User: This minibinder is designed against a cytidine deaminase from Alphaproteobacteria. How does it sit?

Target: MSRFDELFAAAAAARANAYDKYSGFAVGAAVLGKDGKIYAGCNVENASFPEGWCAETTALGKMICSGEREVAEVLVMADAALCTPCGGCRQRLAEFASDDVVVHICDLSGLRKNYTIGELLPARFVLEAGESASA

Starting design: SKVEEFLDFMRQDIAFFLRWIKNAGLPEETAEYNLREFKGMKEYDFELFRAQASEREVREAEREVREIMREAEREFREIIRELARQ

This is the structural model for those sequences.
């Protein structure tokens, strides 16, 4: 079984438990840590829109809680042609993933498109900007 | 272009938010609260874009953002009216 297939299966299993009460749109995500382990999550919605979180955030939370802080690969899947991470989740992923980390965007049948983190967040917010902004 | 990419992501977020509003079936007051919160989230996203963009790009994007948000609010109002008729 390929790494992609493992990520897809983990994301699909997590998606089955999505708390999508408000949107009716269930999303699963899987994050591969640099430790070689897969961390999966689903969206957890809230009656207050800003307090809901996407599947990627759940997956990241699990990774951090296990002690791993570096993302090697990401997969996101939903019943949609192109389910890309929202703005907030792109920023959260970028905190722990370099620009070249691949994000697999999948529907329920498989891969639809690959992005890199850099492509998804071309204008990321960086608190280290004083150091990185000097040109 | 950086402007086009930002606007595309913004349109995706708006589409999801409107789906969320339509499906949630919230009382009108609660839906209005969530529209205000969503607008605040988009203002924050624009400030992140502003930090990385040229003055020209910011002026171009700002005009487009206002138009996109105006359209989003009109669609929001239509959704609320349709739900009230049900």
């Amino acid at each position: 079984m390929s790494r992609f297939d493992e990520l897809f299966a983990a994301a699909a299993a997590a998606r089955a438990n999505a708390y999508d009460k408000y949107s009716g749109f269930a999303v699963g995500a899987a994050v591969l840590g640099k430790d070689g382990k897969i961390y999966a999550g689903c969206n957890v919605e809230n009656a207050s829109f800003p307090e809901g979180w996407c599947a990627e955030t759940t997956a990241l939370g699990k990774m951090i809680c296990s002690g791993e802080r570096e993302v090697a690969e990401v997969l996101v899947m939903a019943d949609a042609a192109l389910c890309t991470p929202c703005g907030g989740c792109r920023q959260r992923l970028a905190e722990f993933a370099s620009d070249d980390v691949v994000v697999h965007i999948c529907d329920l049948s498989g891969l639809r498109k690959n992005y890199t983190i850099g492509e998804l967040l071309p204008a990321r917010f960086v608190l280290e900007a004083g150091e990185s902004a000097s040109a | 272009s950086k402007v086009e990419e930002f606007l595309d992501f913004m349109r995706q977020d708006i589409a999801f938010f409107l789906r969320w509003i339509k499906n949630a079936g919230l009382p009108e007051e609660t839906a209005e609260y969530n529209l205000r919160e969503f607008k605040g989230m988009k203002e924050y996203d624009f400030e992140l874009f502003r930090a990385q963009a040229s003055e020209r790009e910011v002026r171009e994007a700002e005009r487009e953002v206002r138009e996109i948000m105006r359209e989003a609010e009109r669609e929001f109002r239509e959704i609320i009216r349709e739900l009230a008729r049900q």

Reply: Binder helix 1 runs from target Arg90 and Thr84 to the loop carrying Tyr22, Ser23 and Phe25. Helix 2 meets target Ser48, Pro50, Ala123 and Phe125, and both helices gather around target Phe49. All structures and binding effects here are computed, not measured.

User: What does p.Asp13Ala+p.Ala24Gly do? Asp13 grazes target Cys86, Gly87 and Arg90, while Ala24 rests on target Tyr22 and shares a backbone hydrogen bond with it.

Reply: The pair is predicted to be advantageous and becomes the baseline. Ala13 makes no lasting contact, Gly24 keeps the hydrogen bond, and Phe9 shifts from target Arg90 toward Cys86 and Gly87. Smaller residues may let the helix settle, though neither mutation is isolated.

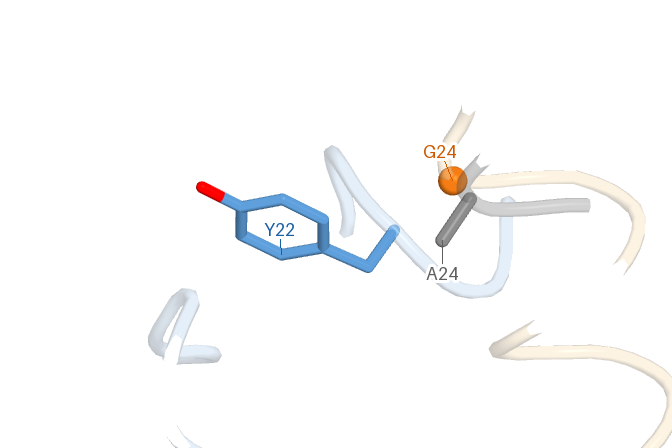
p.Ala24Gly beside target Tyr22, with the old side chain gray, the new orange and target residues blue. These views use one predicted model apiece and draw its polar contacts as dashes; the description keeps to bonds found in a majority of the models.

User: And p.Gln12Asn+p.Asn23Gln? Gln12 hydrogen-bonds to target Thr84; Asn23 touches target Tyr22 and Ser23, bonding to the former's backbone.

Reply: This variant is a poorer predicted binder. Both hydrogen bonds disappear. The amide chemistry is unchanged, so side-chain length probably matters at one or both sites.

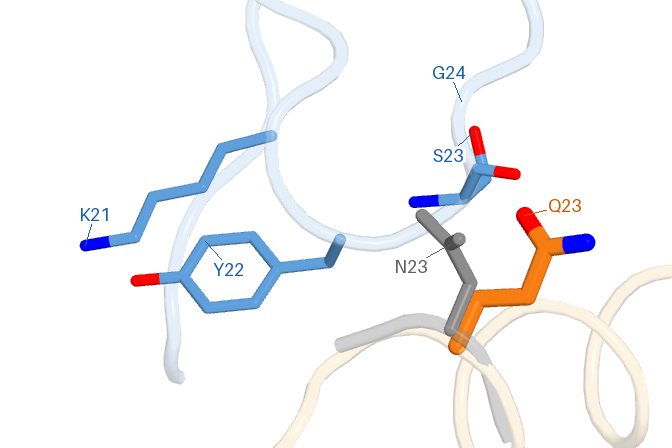
p.Asn23Gln with target Tyr22, Ser23 and Gly24.

User: What about p.Phe17Tyr+p.Gly24Gln? Phe17 lies against target Phe49, and Gly24 has that backbone bond to target Tyr22.

Reply: It is predicted to be severely damaging, with no reliable placement on the target. A buried hydroxyl or crowding near target Tyr22 could be responsible.

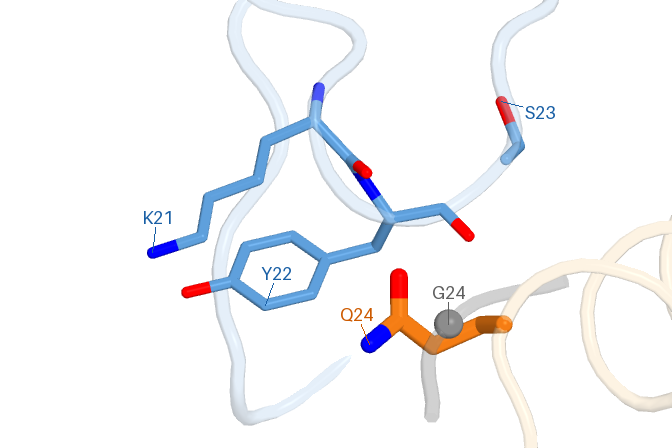
p.Gly24Gln with target Lys21, Tyr22 and Ser23.

User: Phe16 nestles among target Ser23, Phe25 and Phe49. How does p.Phe16Trp fare?

Reply: It is predicted to bind far worse, and no dependable pose emerges. The double ring is probably too bulky for this pocket.

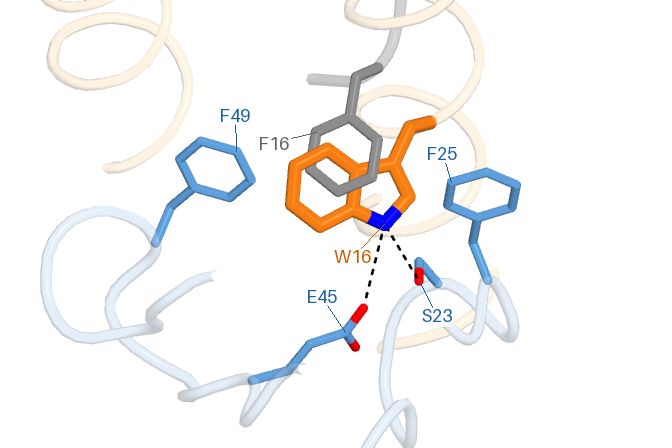
p.Phe16Trp among target Ser23, Phe25, Glu45 and Phe49.

User: Glu37 leans on target Pro50. What happens with p.Glu37Val?

Reply: The mutation is computed to be strongly unfavorable, leaving the binding mode uncertain. That contact hardly explains so much, although valine's branching suits helices poorly.

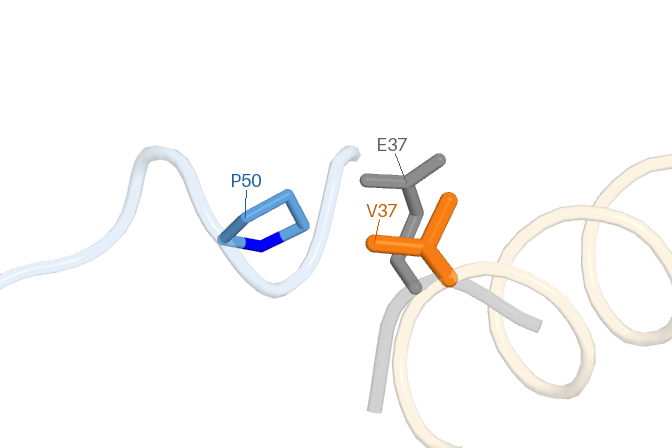
p.Glu37Val next to target Pro50.

User: How about p.Trp20Phe? Trp20 touches target Tyr22, Ser23, Ala47 and Phe49.

Reply: It is a better predicted binder and is carried forward. Phe20 keeps those contacts except target Ala47, which Leu26 picks up, and Asn23 moves its hydrogen bond to the backbone of target Ser23. The smaller ring may let its neighbors fit more closely.

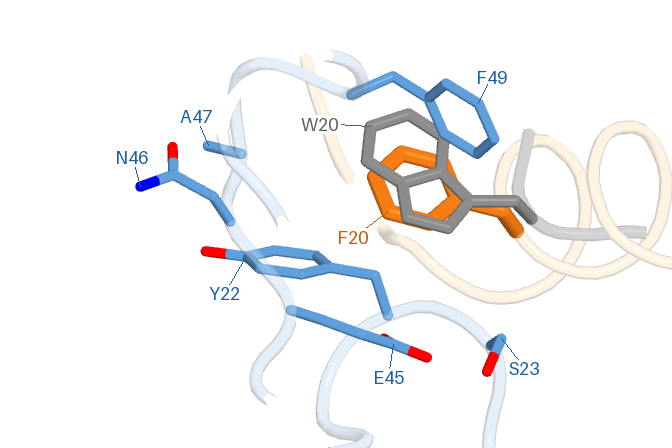
p.Trp20Phe with target Tyr22, Ser23, Ala47 and Phe49.

User: Then p.Phe20Met+p.Phe38Asn? Both original rings touch target Phe49.

Reply: This is far inferior by the computed score, with no trustworthy pose. Losing both rings probably strips away nonpolar packing, but their shares cannot be separated.

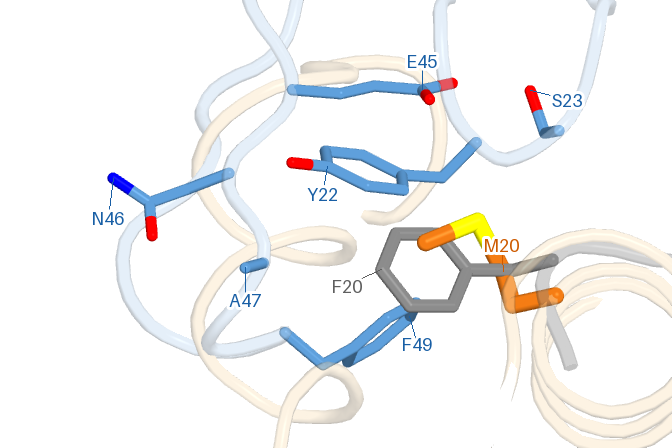
p.Phe20Met laid onto the earlier design's pose, near target Tyr22, Ser23 and Phe49.

User: What of p.Phe9Val+p.Phe16Tyr? Phe9 now rests on target Cys86, and Phe16 on target Ser23, Phe25 and Phe49.

Reply: The combination is computed to be favorable and becomes the baseline. Tyr16 retains the packing and hydrogen-bonds to target Glu45. Val9 touches target Cys86 and Arg90, Glu5 forms a salt bridge with that arginine, and Lys2 reaches target Ala123. The hydroxyl's new partner and the roomier fit at position 9 could each contribute.

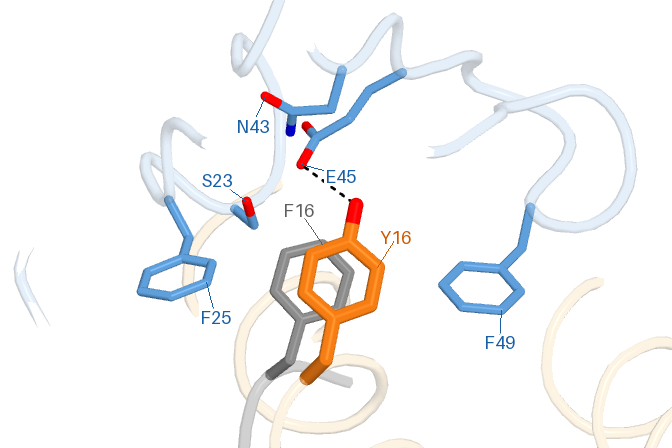
p.Phe16Tyr with target Ser23, Phe25, Glu45 and Phe49.

User: Phe17 and Phe38 both contact target Phe49. What does p.Phe17Ile+p.Phe38Ile give?

Reply: A much poorer predicted binder. Both isoleucines still reach target Phe49, so contacts alone do not explain it. Flat rings may enclose it better than branched chains.

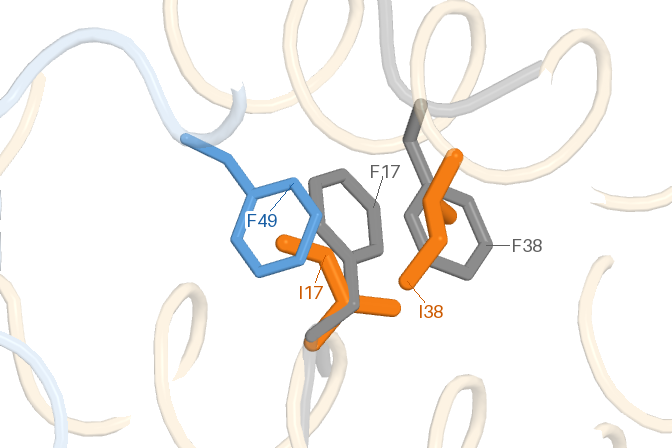
p.Phe17Ile+p.Phe38Ile around target Phe49.

User: And p.Phe20Gly? In this baseline, Phe20 sits against target Tyr22, Ala47 and Phe49.

Reply: It is predicted to be highly damaging. Gly20 only skims the target, Tyr16 loses target Phe49, and the Glu5 salt bridge breaks. Ile21 and Leu26 now reach target Phe49, but apparently cannot make up for the missing ring.

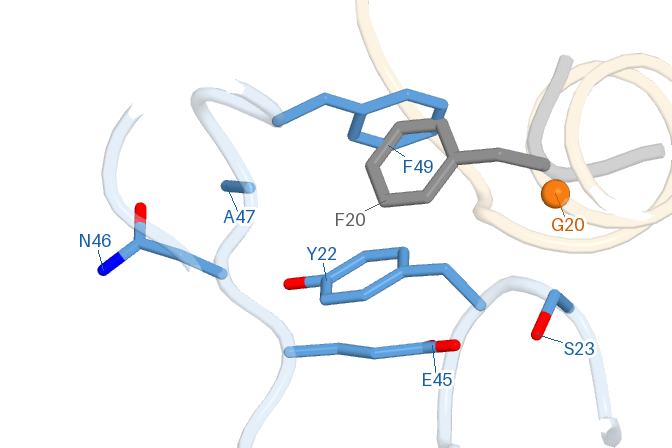
p.Phe20Gly with target Tyr22, Ala47 and Phe49.

User: What about p.Asn34Glu+p.Met41Ile? Asn34 hydrogen-bonds to the backbone of target Ala47 and Phe49, and Met41 covers target Phe49 and Pro50.

Reply: The variant is predicted to bind much worse and has no convincing pose. Glutamate cannot donate hydrogen bonds as asparagine does, and isoleucine lacks methionine's reach; either might matter.

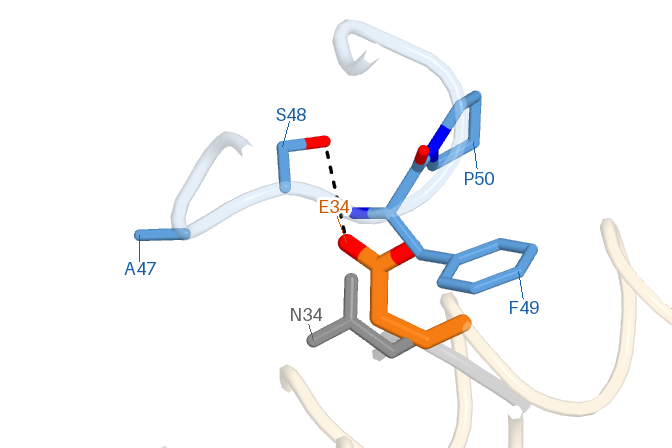
p.Asn34Glu beside target Ala47, Ser48, Phe49 and Pro50.

User: Leu26, in the binder's loop, touches target Tyr22 and Ala47. How does p.Leu26Glu compare?

Reply: It is inferior by the predicted score. Glu26 keeps target Tyr22 but loses Ala47, suggesting that a charge suits this nonpolar patch poorly.

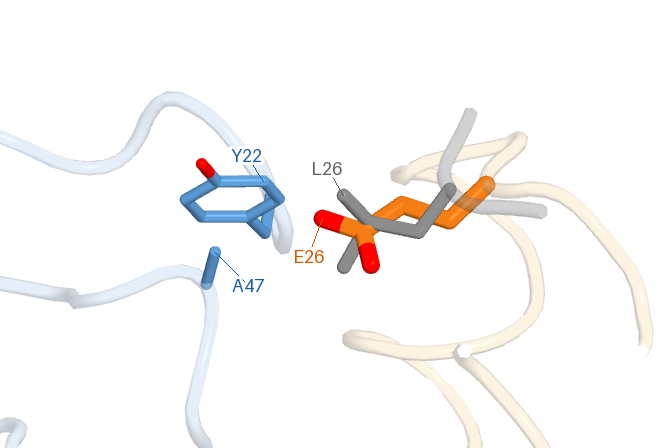
p.Leu26Glu with target Tyr22 and Ala47.

User: What does p.Phe17Leu do to the packing against target Phe49?

Reply: It is computed to be very unfavorable. Leu17 still touches target Phe49, while Leu26 slips off target Ala47. Since only position 17 changes, phenylalanine's shape seems to matter beyond being hydrophobic.

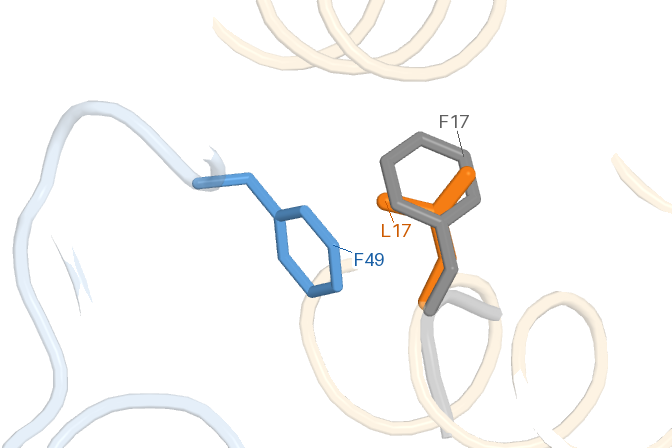
p.Phe17Leu against target Phe49.

User: And p.Tyr16Glu? Tyr16 contacts target Ser23, Phe25 and Phe49 and bonds to Glu45.

Reply: Predicted binding is far worse, without a credible pose. The mutation removes the ring and probably puts a negative charge beside target Glu45.

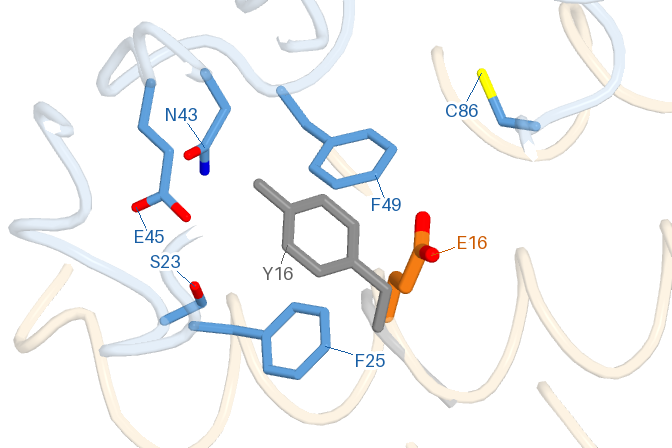
p.Tyr16Glu with target Ser23, Phe25, Glu45 and Phe49.

User: How about p.Phe20Asp+p.Gly24Ala? Both original residues meet target Tyr22, Phe20 through its ring and Gly24 through its backbone.

Reply: The pair is predicted to be severely damaging, and its placement is unresolved. The starting design accommodates Ala24, so a charge in Phe20's nonpolar site is the likelier cause.

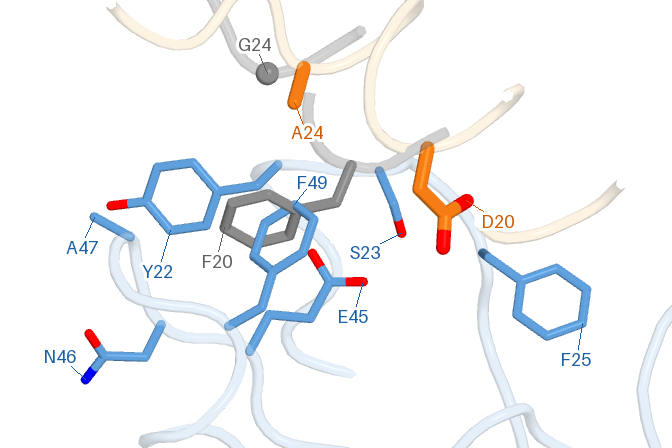
p.Phe20Asp+p.Gly24Ala near target Tyr22, Ala47 and Phe49.

User: What happens with p.Tyr16Leu+p.Leu26Lys? Tyr16 fills the pocket by target Phe25 and Glu45, and Leu26 spans target Tyr22 and Ala47.

Reply: This is a far poorer predicted binder, with no reliable pose. Leucine offers neither ring nor hydroxyl, and lysine brings charge to a nonpolar patch. Both may hurt.

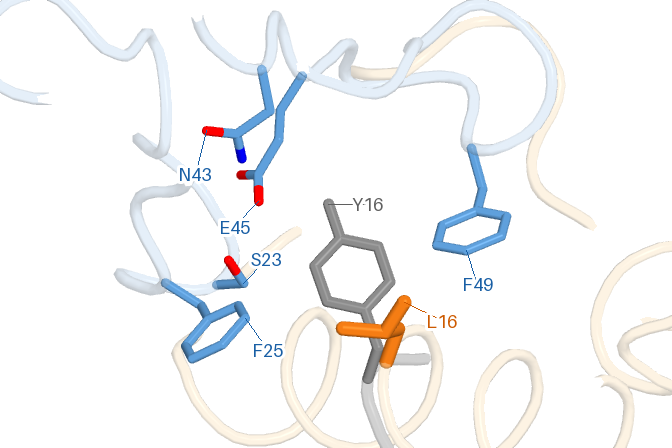
p.Tyr16Leu laid onto the earlier design's pose, near target Phe25, Glu45 and Phe49.

User: And p.Leu26Lys+p.Gln52Asn? Leu26 has those same partners, while Gln52 lies along target Ala123, Arg124 and Phe125.

Reply: It is much inferior by the computed score. Lys26 holds no stable contact, the shorter Asn52 keeps only target Ala123, and Gly24 loses its bond to target Tyr22. The grip seems to loosen at both sites.

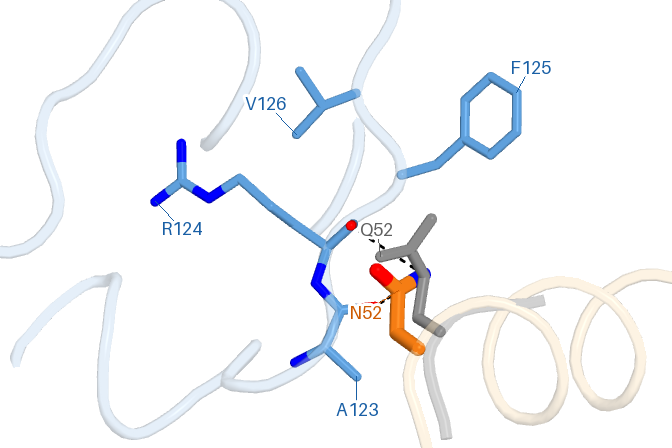
p.Gln52Asn with target Ala123, Arg124 and Phe125.

User: What about p.Glu5Pro+p.Phe17Ile? Glu5 pairs with target Arg90, and Phe17 rests on target Phe49.

Reply: It is predicted to bind worse. Pro5 touches target Pro122, Ile17 stays on target Phe49, and Asp8 takes over the salt bridge while bonding to target Thr84. That may cushion the loss, which is milder than in the other variants replacing Phe17.

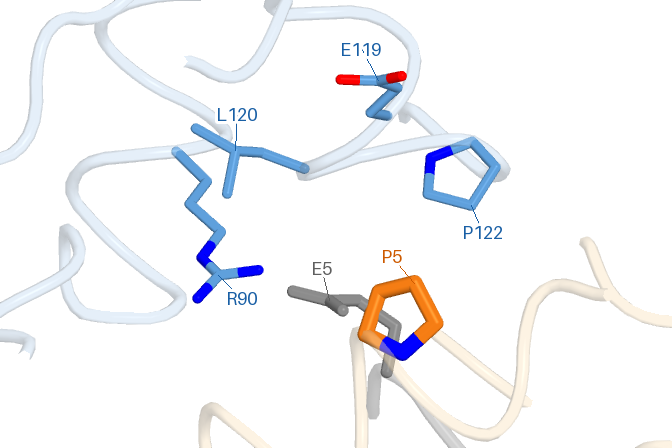
p.Glu5Pro near target Arg90 and Pro122.

User: Which design is best overall?

Reply: The baseline carrying p.Phe9Val+p.Asp13Ala+p.Phe16Tyr+p.Trp20Phe+p.Ala24Gly. It is predicted to bind far better than the start, with a confidently modelled interface.

Final design: SKVEEFLDVMRQAIAYFLRFIKNGGLPEETAEYNLREFKGMKEYDFELFRAQASEREVREAEREVREIMREAEREFREIIRELARQ

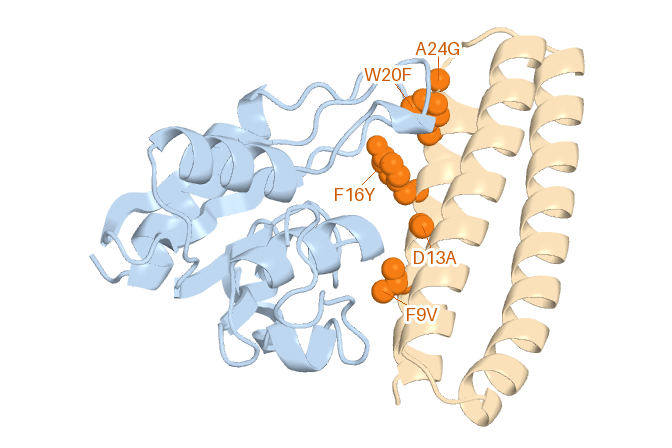
The final complex, with the target pale blue, the binder pale orange and side chains differing from the start as orange spheres.

User: So what does this target want from a binder?

Reply: The predictions favor single aromatic rings around target Phe49: phenylalanine at binder positions 17 and 20, probably also 38, and tyrosine at 16, whose hydroxyl reaches target Glu45. Leu26 suits the patch at target Tyr22 and Ala47, and Glu37 is worth keeping beside target Pro50.

Support for other positions comes from combined mutations and is less certain. It favors small residues at binder positions 9, 13 and 24, Met41 over target Phe49, Gln52 along target Arg124, an acid near target Arg90, and hydrogen bonds from Gln12, Asn23 and Asn34.

The predictions argue against tryptophan at 16 or 20, charges at 16, 20 or 26, and trading the central rings for aliphatic chains or glycine, even where a contact survives.